# Design review of a minibinder against an archaeal HD domain protein

An arginine on one of the target's helices is the most distinctive residue of this site: it hydrogen bonds to the starting binder's backbone while forming a salt bridge with a binder glutamate. The target is an HD domain-containing protein from Archaea, and the binder is a three-helix miniprotein of 65 residues. All structures and outcomes here are computed predictions, not measurements, and real binding may differ.

Target sequence: MKLTKELEERLKKEALKHLSKGRKDWDVPHTLNAVNWMRKLIEKEGGDEKVLVTAMYLHDIGYPVVEDLNKDRLKRIKELKRFHAVEGARKAEVILKKLGDYSKPEIKEIIYLVKHHDDLEIKSRNHQLVFEADNLSKIDVEAVTPTLSEEVYPLFLNHYKEFRAPLFKTETGKRFLNELLPKAEKYFN

Starting binder: MEELLEALLEEVSSKSAPEALRFASEKMRKVKKFIDSGDDSEDDRRIERIYFRVYEDILDEEERK

Backbone model:
């Protein structure tokens, strides 16, 4: 029905179990910040808060724990890739069924959004809002400290401007993007 | 497509993170031009997704450091 405070606290607790084991100093603060951006988008653009906020909490839970960073780089990359999208959707389904407050159509839509949140081909309005909230949080340097090095962050930002920024469609998302992007550009200056 | 992915992973595995990210981004830029021009095939969209996944995997590795 509605995303109650009680349901959200249970959802957040379940999501944090997985996120705390992911990318150190990134997955937890990024996810919580992305939820905040989703709420700001919904406030102006509308949308199903229960579905969209739940999808934001769960979107990055599929990253595996990498136990040995000294392994061969090729082996580490293959481990990350093999499980990322499918594992996130699988974990999301388990969590949603455990919480018990989601309908079958809601679970199906949230699983779709989690599985496809990194796709460059955006196929629905829900997918568009998830994309925008996620990508606003990725460059929100005042809210979430970048974890990429001074050498790598500018490359990420150039890629973002070339491939991600042009995919923003909502007027609200574009306005927020224009506010955040100059700050991100100056972070290491 | 699995062979393309394996070849790309092999090639980027010997590069520094900045070099690998530049390499993957340039590959994405090239295929994106074909897609945007309308000369694309279904394989071109699959190739774009492969290049992007390689880019994302390298970036994710860097974020874990």
């Amino acid at each position: 029905m509605k995303l109650t405070k009680e349901l959200e606290e249970r959802l957040k607790k379940e999501a944090l179990k997985h996120l705390s084991k992911g990318r150190k100093d990134w997955d937890v603060p990024h996810t919580l910040n992305a939820v905040n951006w989703m709420r700001k988008l919904i406030e102006k653009e509308g949308g199903d808060e229960k579905v969209l906020v739940t999808a934001m909490y769960l979107h990055d839970i599929g990253y595996p724990v990498v136990e040995d960073l000294n392994k061969d780089r090729l082996k580490r990359i293959k481990e990350l890739k093999r499980f990322h999208a499918v594992e996130g959707a699988r974990k999301a389904e388990v969590i949603l069924k455990k919480l018990g407050d989601y309908s079958k159509p809601e679970i199906k839509e949230i699983i779709y959004l989690v599985k496809h949140h990194d796709d460059l081909e955006i196929k629905s309005r829900n997918h568009q809002l998830v994309f925008e909230a996620d990508n606003l949080s990725k460059i929100d340097v005042e809210a979430v400290t970048p974890t990429l090095s001074e050498e790598v962050y500018p490359l990420f930002l150039n890629h973002y401007k070339e491939f991600r920024a042009p995919l923003f469609k909502t007027e609200t998302g574009k306005r927020f993007l224009n506010e955040l992007l100059p700050k991100a550009e100056k972070y290491f200056n | 497509m699995e062979e393309l992915l394996e070849a790309l992973l092999e090639e980027v595995s010997s590069k520094s993170a900045p070099e690998a990210l530049r390499f993957a981004s340039e590959k994405m830029r090239k295929v994106k031009k074909f897609i945007d021009s309308g000369d694309d095939s279904e394989d071109d969209r699959r190739i774009e997704r492969i290049y992007f996944r390689v880019y994302e995997d390298i970036l994710d590795e860097e974020e874990r450091k």

Binder helix 1 and the following loop meet that arginine, target Arg73, and nearby Ile77. Helix 2 lies along the target helix bearing Leu155, His159 and Phe163. Helix 3 reaches both regions, as well as target loops around Arg23, Tyr63 and Asp118. Each step makes one or more swaps in the running best, initially the starting binder.

1. S25E+E61Q is predicted to bind far worse than the starting binder. On helix 2, Ser25 hydrogen bonds to target His159, which the longer glutamate only grazes. On helix 3, Glu61 forms salt bridges with target Arg73 and Arg76, and neutral glutamine keeps neither. The hydrogen bond from the binder's Val12 backbone to target Arg73 also disappears. Either swap could account for the loss, and both are dropped.

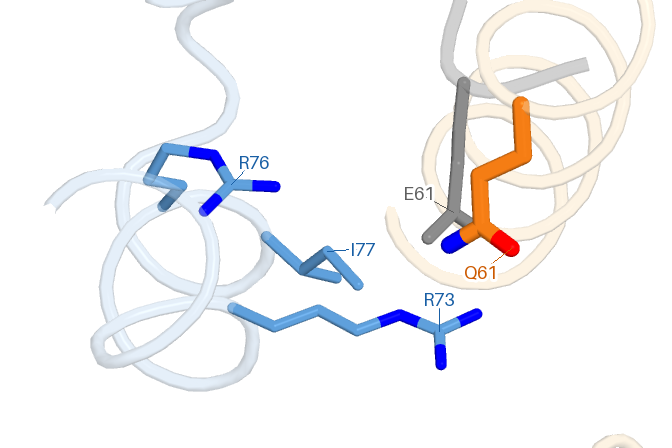
E61Q beside target Arg73, Arg76 and Ile77, with the old side chain in gray, the new one in orange and target residues in blue. Here and below, any dashes link polar atoms that lie close in one sampled model; the description keeps to bonds found in a majority of the models.

2. D60Q+R64N scores below the running best. Near the end of helix 3, position 60 rests against target Tyr63 as either aspartate or glutamine. Binder Arg64 lies against target Arg23 and Val66 and hydrogen bonds to the backbone of target Pro64, whereas the shorter asparagine meets target Leu69 instead. Those lost contacts may be the cost, though the swaps are not tested separately. Neither is kept.

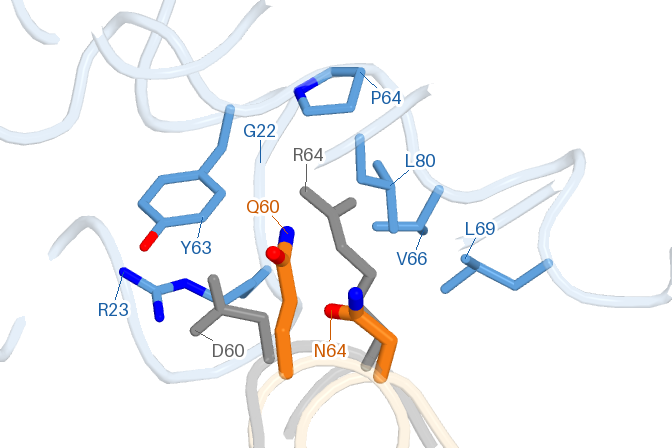
D60Q+R64N among target residues including Arg23, Tyr63, Pro64, Val66 and Leu69.

3. P18L is expected to reduce affinity. Binder Pro18, early in helix 2, touches target Glu151, and leucine extends that contact to target Val152 and Leu155. The added packing does not explain the decline. Proline often suits the start of a helix, so its value may lie in shaping the binder, and it stays.

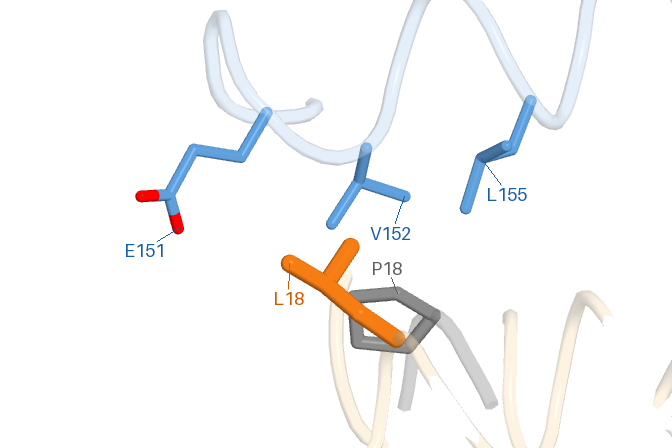
P18L next to target Glu151, Val152 and Leu155.

4. Y55L+E61Y is computed to be strongly unfavorable. On helix 3, leucine at 55 still contacts target His159, but has no aromatic ring to offer it. Tyrosine at 61 leans on target Leu69 and Arg73, giving up the glutamate's salt bridges to Arg73 and Arg76. Both changes could contribute, and the starting binder remains the running best.

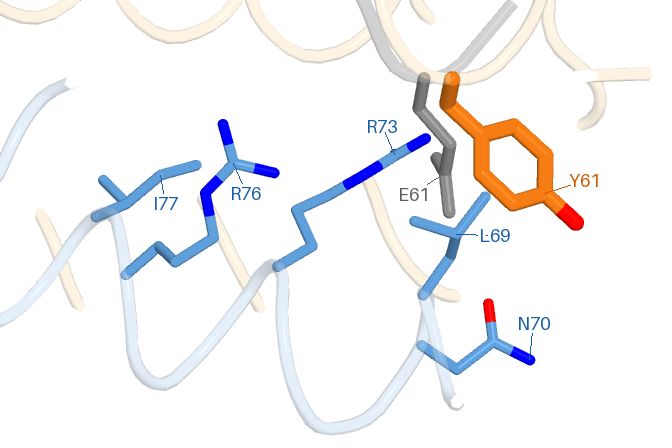
E61Y with target Leu69, Asn70, Arg73, Arg76 and Ile77.

5. E61Y alone is predicted to bind worse. The tyrosine lies against target Arg73 and Arg76 but cannot pair with their positive charges, which suggests that contact alone is a poor substitute for an acid here. The loss is smaller than in step 4, so Y55L probably adds a penalty of its own there. Binder Glu61 is retained.

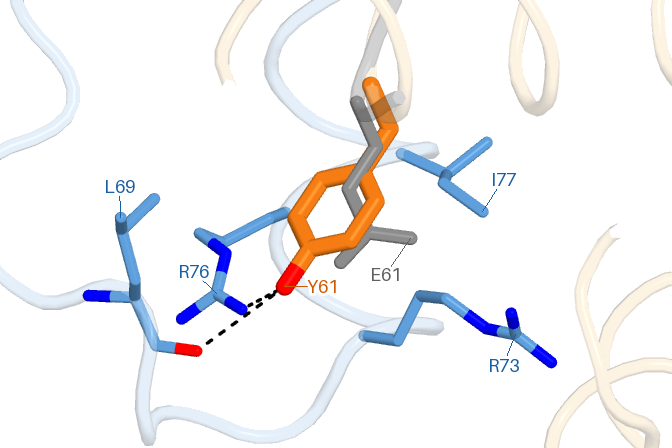
E61Y with target Leu69, Arg73, Arg76 and Ile77.

6. F52H is expected to enhance affinity. On helix 3, Phe52 sits against target Asp118, Leu120 and Arg164, a largely charged setting for a nonpolar ring. Histidine keeps the Leu120 contact and hydrogen bonds to the Asp118 backbone, so a better polar match is a plausible reason. A salt bridge also forms between binder Arg49 and target Glu121, although it appears in step 5 too without rescuing that design. F52H enters the running best.

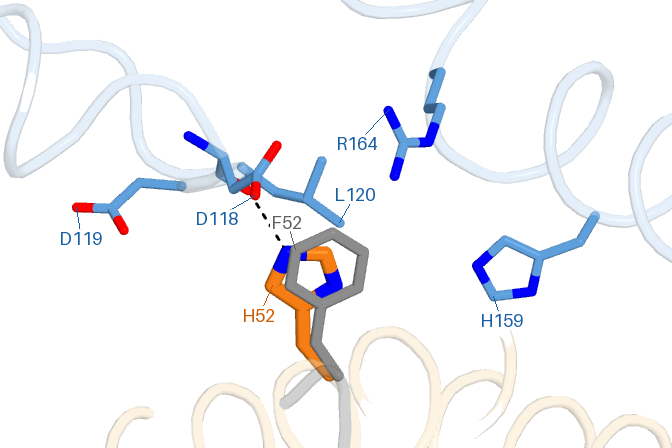
F52H among target Asp118, Asp119, Leu120, His159 and Arg164.

7. H52K scores about level with the new running best. Lysine preserves both the hydrogen bond to the backbone of target Asp118 and the contact with Leu120, while bringing a positive charge close to target Arg164. The position therefore seems to accept a hydrogen bond donor with or without a ring. With no gain, the binder keeps His52.

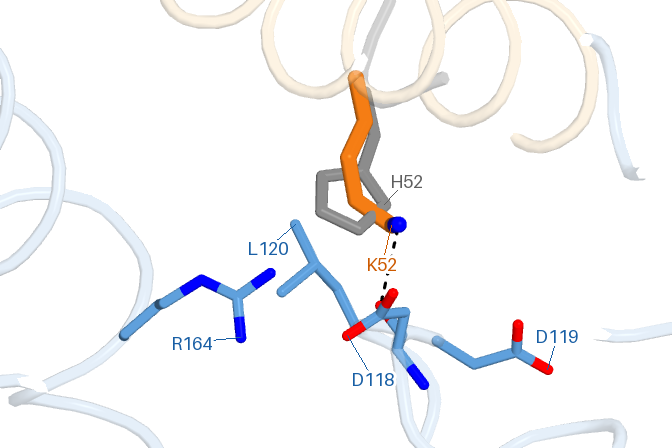
H52K beside target Asp118, Asp119, Leu120 and Arg164.

8. D60E is computed to be roughly neutral. In the running best, binder Asp60 touches target Tyr63 and now also forms a salt bridge with target Arg23. Glutamate, one carbon longer, keeps the Tyr63 contact but loses the bridge, suggesting that this pairing is dispensable. The swap is not carried forward.

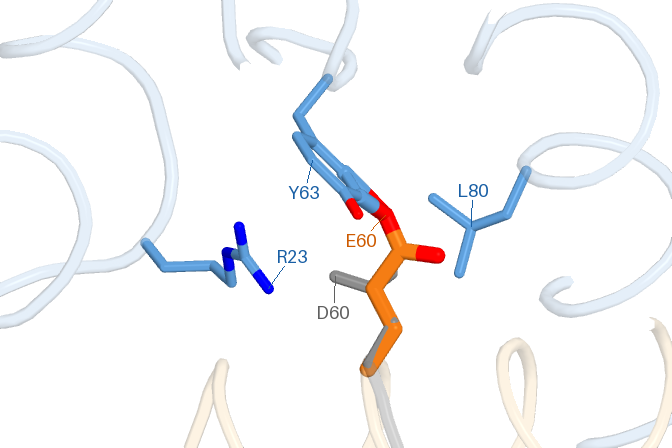
D60E near target Arg23, Tyr63 and Leu80.

9. I58D+E63T is predicted to bind far worse. The variant cannot be placed reliably on the target, so its contacts are unknown. Beforehand, binder Glu63 pairs with target Arg23 and touches Leu148, while Ile58, also on helix 3, only brushes target Arg73. Threonine removes the charge needed for that pairing, and replacing isoleucine with aspartate may destabilize the binder's fold. Neither explanation is isolated, and both swaps are discarded.

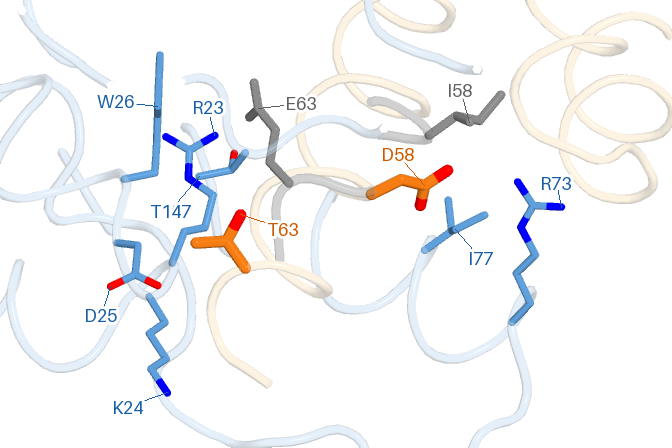
I58D+E63T superimposed on the earlier design's pose, with target residues including Arg23, Trp26, Arg73 and Thr147.

10. V12N+R22K leaves predicted binding about the same. Position 12 on helix 1 hydrogen bonds to target Arg73 through its backbone, which asparagine does just as valine did. On helix 2, lysine takes over the arginine's contact with target Leu155. Binder Glu61 loses its salt bridge to Arg73 as other contacts form, so that particular bridge appears replaceable. The running best is unchanged.

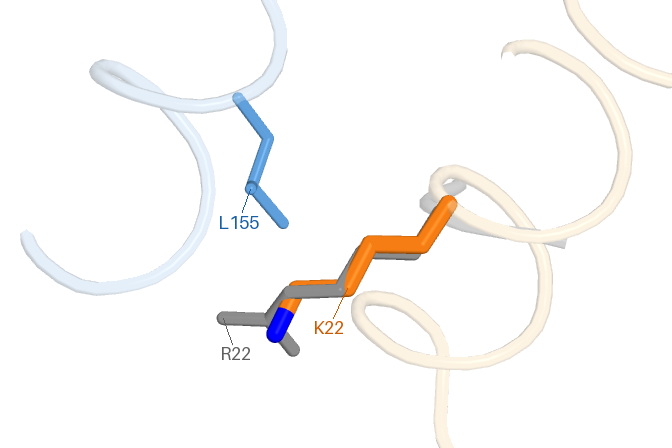
R22K against target Leu155.

11. R29M+L59F scores far below the running best. On helix 2, methionine gives up the salt bridge from Arg29 to target Glu162, though it touches Glu162 and Phe163. On helix 3, phenylalanine meets the same target residues as Leu59, namely Leu148 and Phe156, with more bulk. Binder Arg22 also loses contact with target Leu155. Lost charge pairing, crowding or both could be responsible, and neither swap is kept.

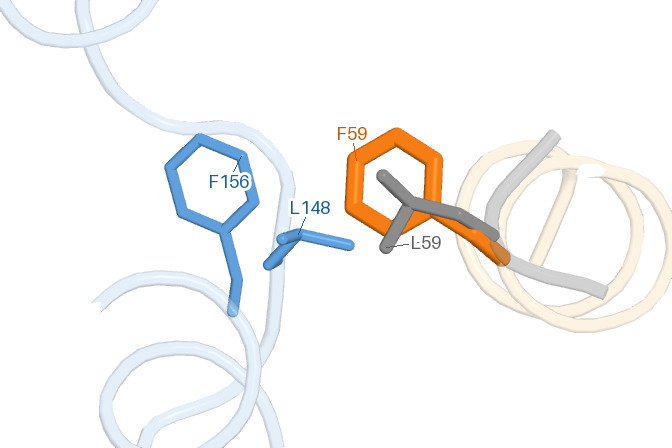
L59F beside target Leu148 and Phe156.

12. L5Y+R64S is predicted to bind better. On helix 1, tyrosine rests against target Lys81, which Leu5 scarcely reaches. At binder position 64, serine trades the arginine's contacts with target Arg23 and Pro64 for contacts with Val66 and Leu80, and hydrogen bonds to target Arg76 through both backbone and side chain. Binder Asp60 gains a hydrogen bond to target Tyr63, and binder Glu61 settles against target Ile77 and Leu80. A small hydroxyl side chain may seat the end of helix 3 more closely, but the credit belongs to the pair. Both swaps join F52H in the running best.

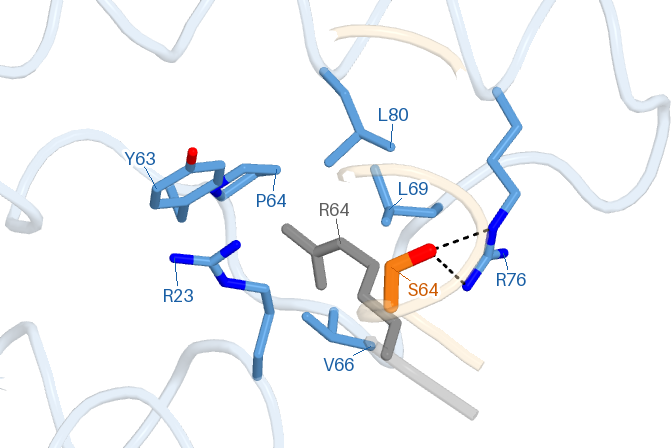
R64S among target residues including Arg23, Pro64, Val66, Arg76 and Leu80.

13. R29L+E61L is computed to be unfavorable. Binder Leu29 touches target Glu162 and Phe163, and Leu61 retains the glutamate's packing against target Arg73, Arg76, Ile77 and Leu80. The salt bridges at both positions are gone, however. Since the packing survives, charge is the likely missing ingredient, although the cost cannot be divided between the swaps. The binder keeps Arg29 and Glu61.

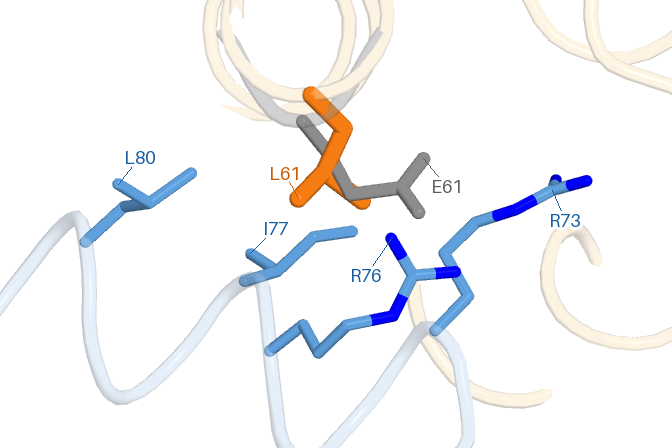
E61L with target Arg73, Arg76, Ile77 and Leu80.

14. E56N is expected to leave affinity about where it is. On helix 3, Glu56 forms a salt bridge with target Arg164 but also sits near the negative charge of target Asp118. Asparagine removes that repulsion and hydrogen bonds to Arg164 instead, so the effects may cancel. Binder Tyr5 also loses its contact with target Lys81 without an evident net cost. The swap is not adopted.

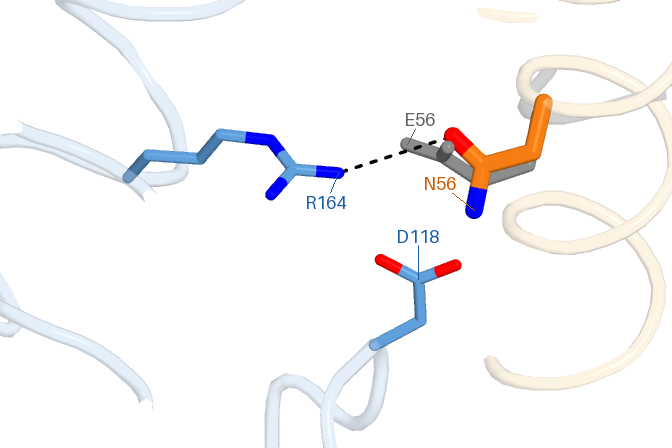
E56N near target Asp118 and Arg164.

15. M28Q+E48H scores on a par with the running best. On helix 2, Met28 lies against target His159 and Phe163, and glutamine keeps the Phe163 contact while hydrogen bonding to His159. On helix 3, Glu48 has no consistent partner, and histidine only skims target Leu120 and Phe163. The hydrogen bonds from binder Ser25 to target His159 and from binder His52 to target Asp118 both lapse, perhaps offset by the new one. Neither swap is carried forward.

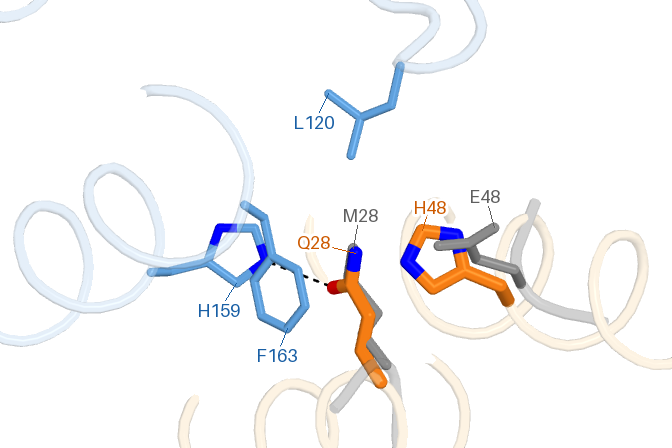
M28Q+E48H beside target Leu120, His159 and Phe163.

16. S25A is expected to reduce affinity. Removing the hydroxyl from binder Ser25 removes its hydrogen bond to target His159, and alanine makes only glancing contact with His159 and Phe163. Together with steps 1 and 15, this suggests that His159 benefits from a hydrogen bond partner on helix 2. Ser25 stays.

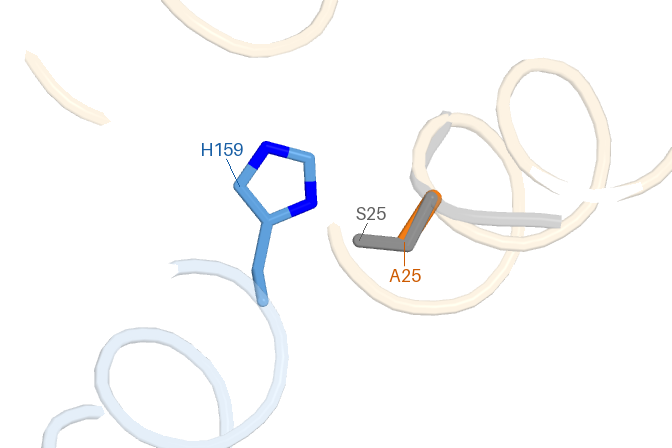
S25A next to target His159.

The best design overall is the one from step 12, carrying L5Y+F52H+R64S. It is predicted to bind far better than the starting binder, and its interface is modelled with confidence.

Final binder: MEELYEALLEEVSSKSAPEALRFASEKMRKVKKFIDSGDDSEDDRRIERIYHRVYEDILDEEESK

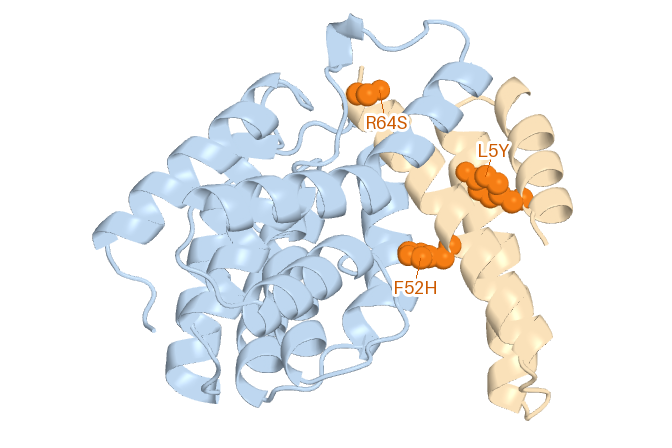
The whole final complex, with the target in pale blue, the binder in pale orange and the side chains changed by L5Y+F52H+R64S as orange spheres.

The predictions favor a binder that matches this target's charges and hydrogen bonding groups. Single swaps give the clearest guidance: glutamate at binder position 61 facing target Arg73 and Arg76, serine at 25 for target His159, a donor such as histidine or lysine at 52 near the backbone of target Asp118, and proline over leucine at 18.

Paired swaps give less certain support to serine at binder position 64 together with tyrosine at 5. They also argue for keeping binder Arg29 opposite target Glu162, Tyr55 against target His159, Leu59 against target Leu148 and Phe156, and Glu63 opposite target Arg23, along with binder Ile58. Binder positions 12, 22, 28, 48, 56 and 60 each tolerate a substitution, alone or in a pair, with little predicted change.

The main thing to avoid is trading a salt-bridging side chain for a hydrophobic one. Every design that does so at binder position 29 or 61 is predicted to bind worse, even where the new residue touches as many target residues as the old.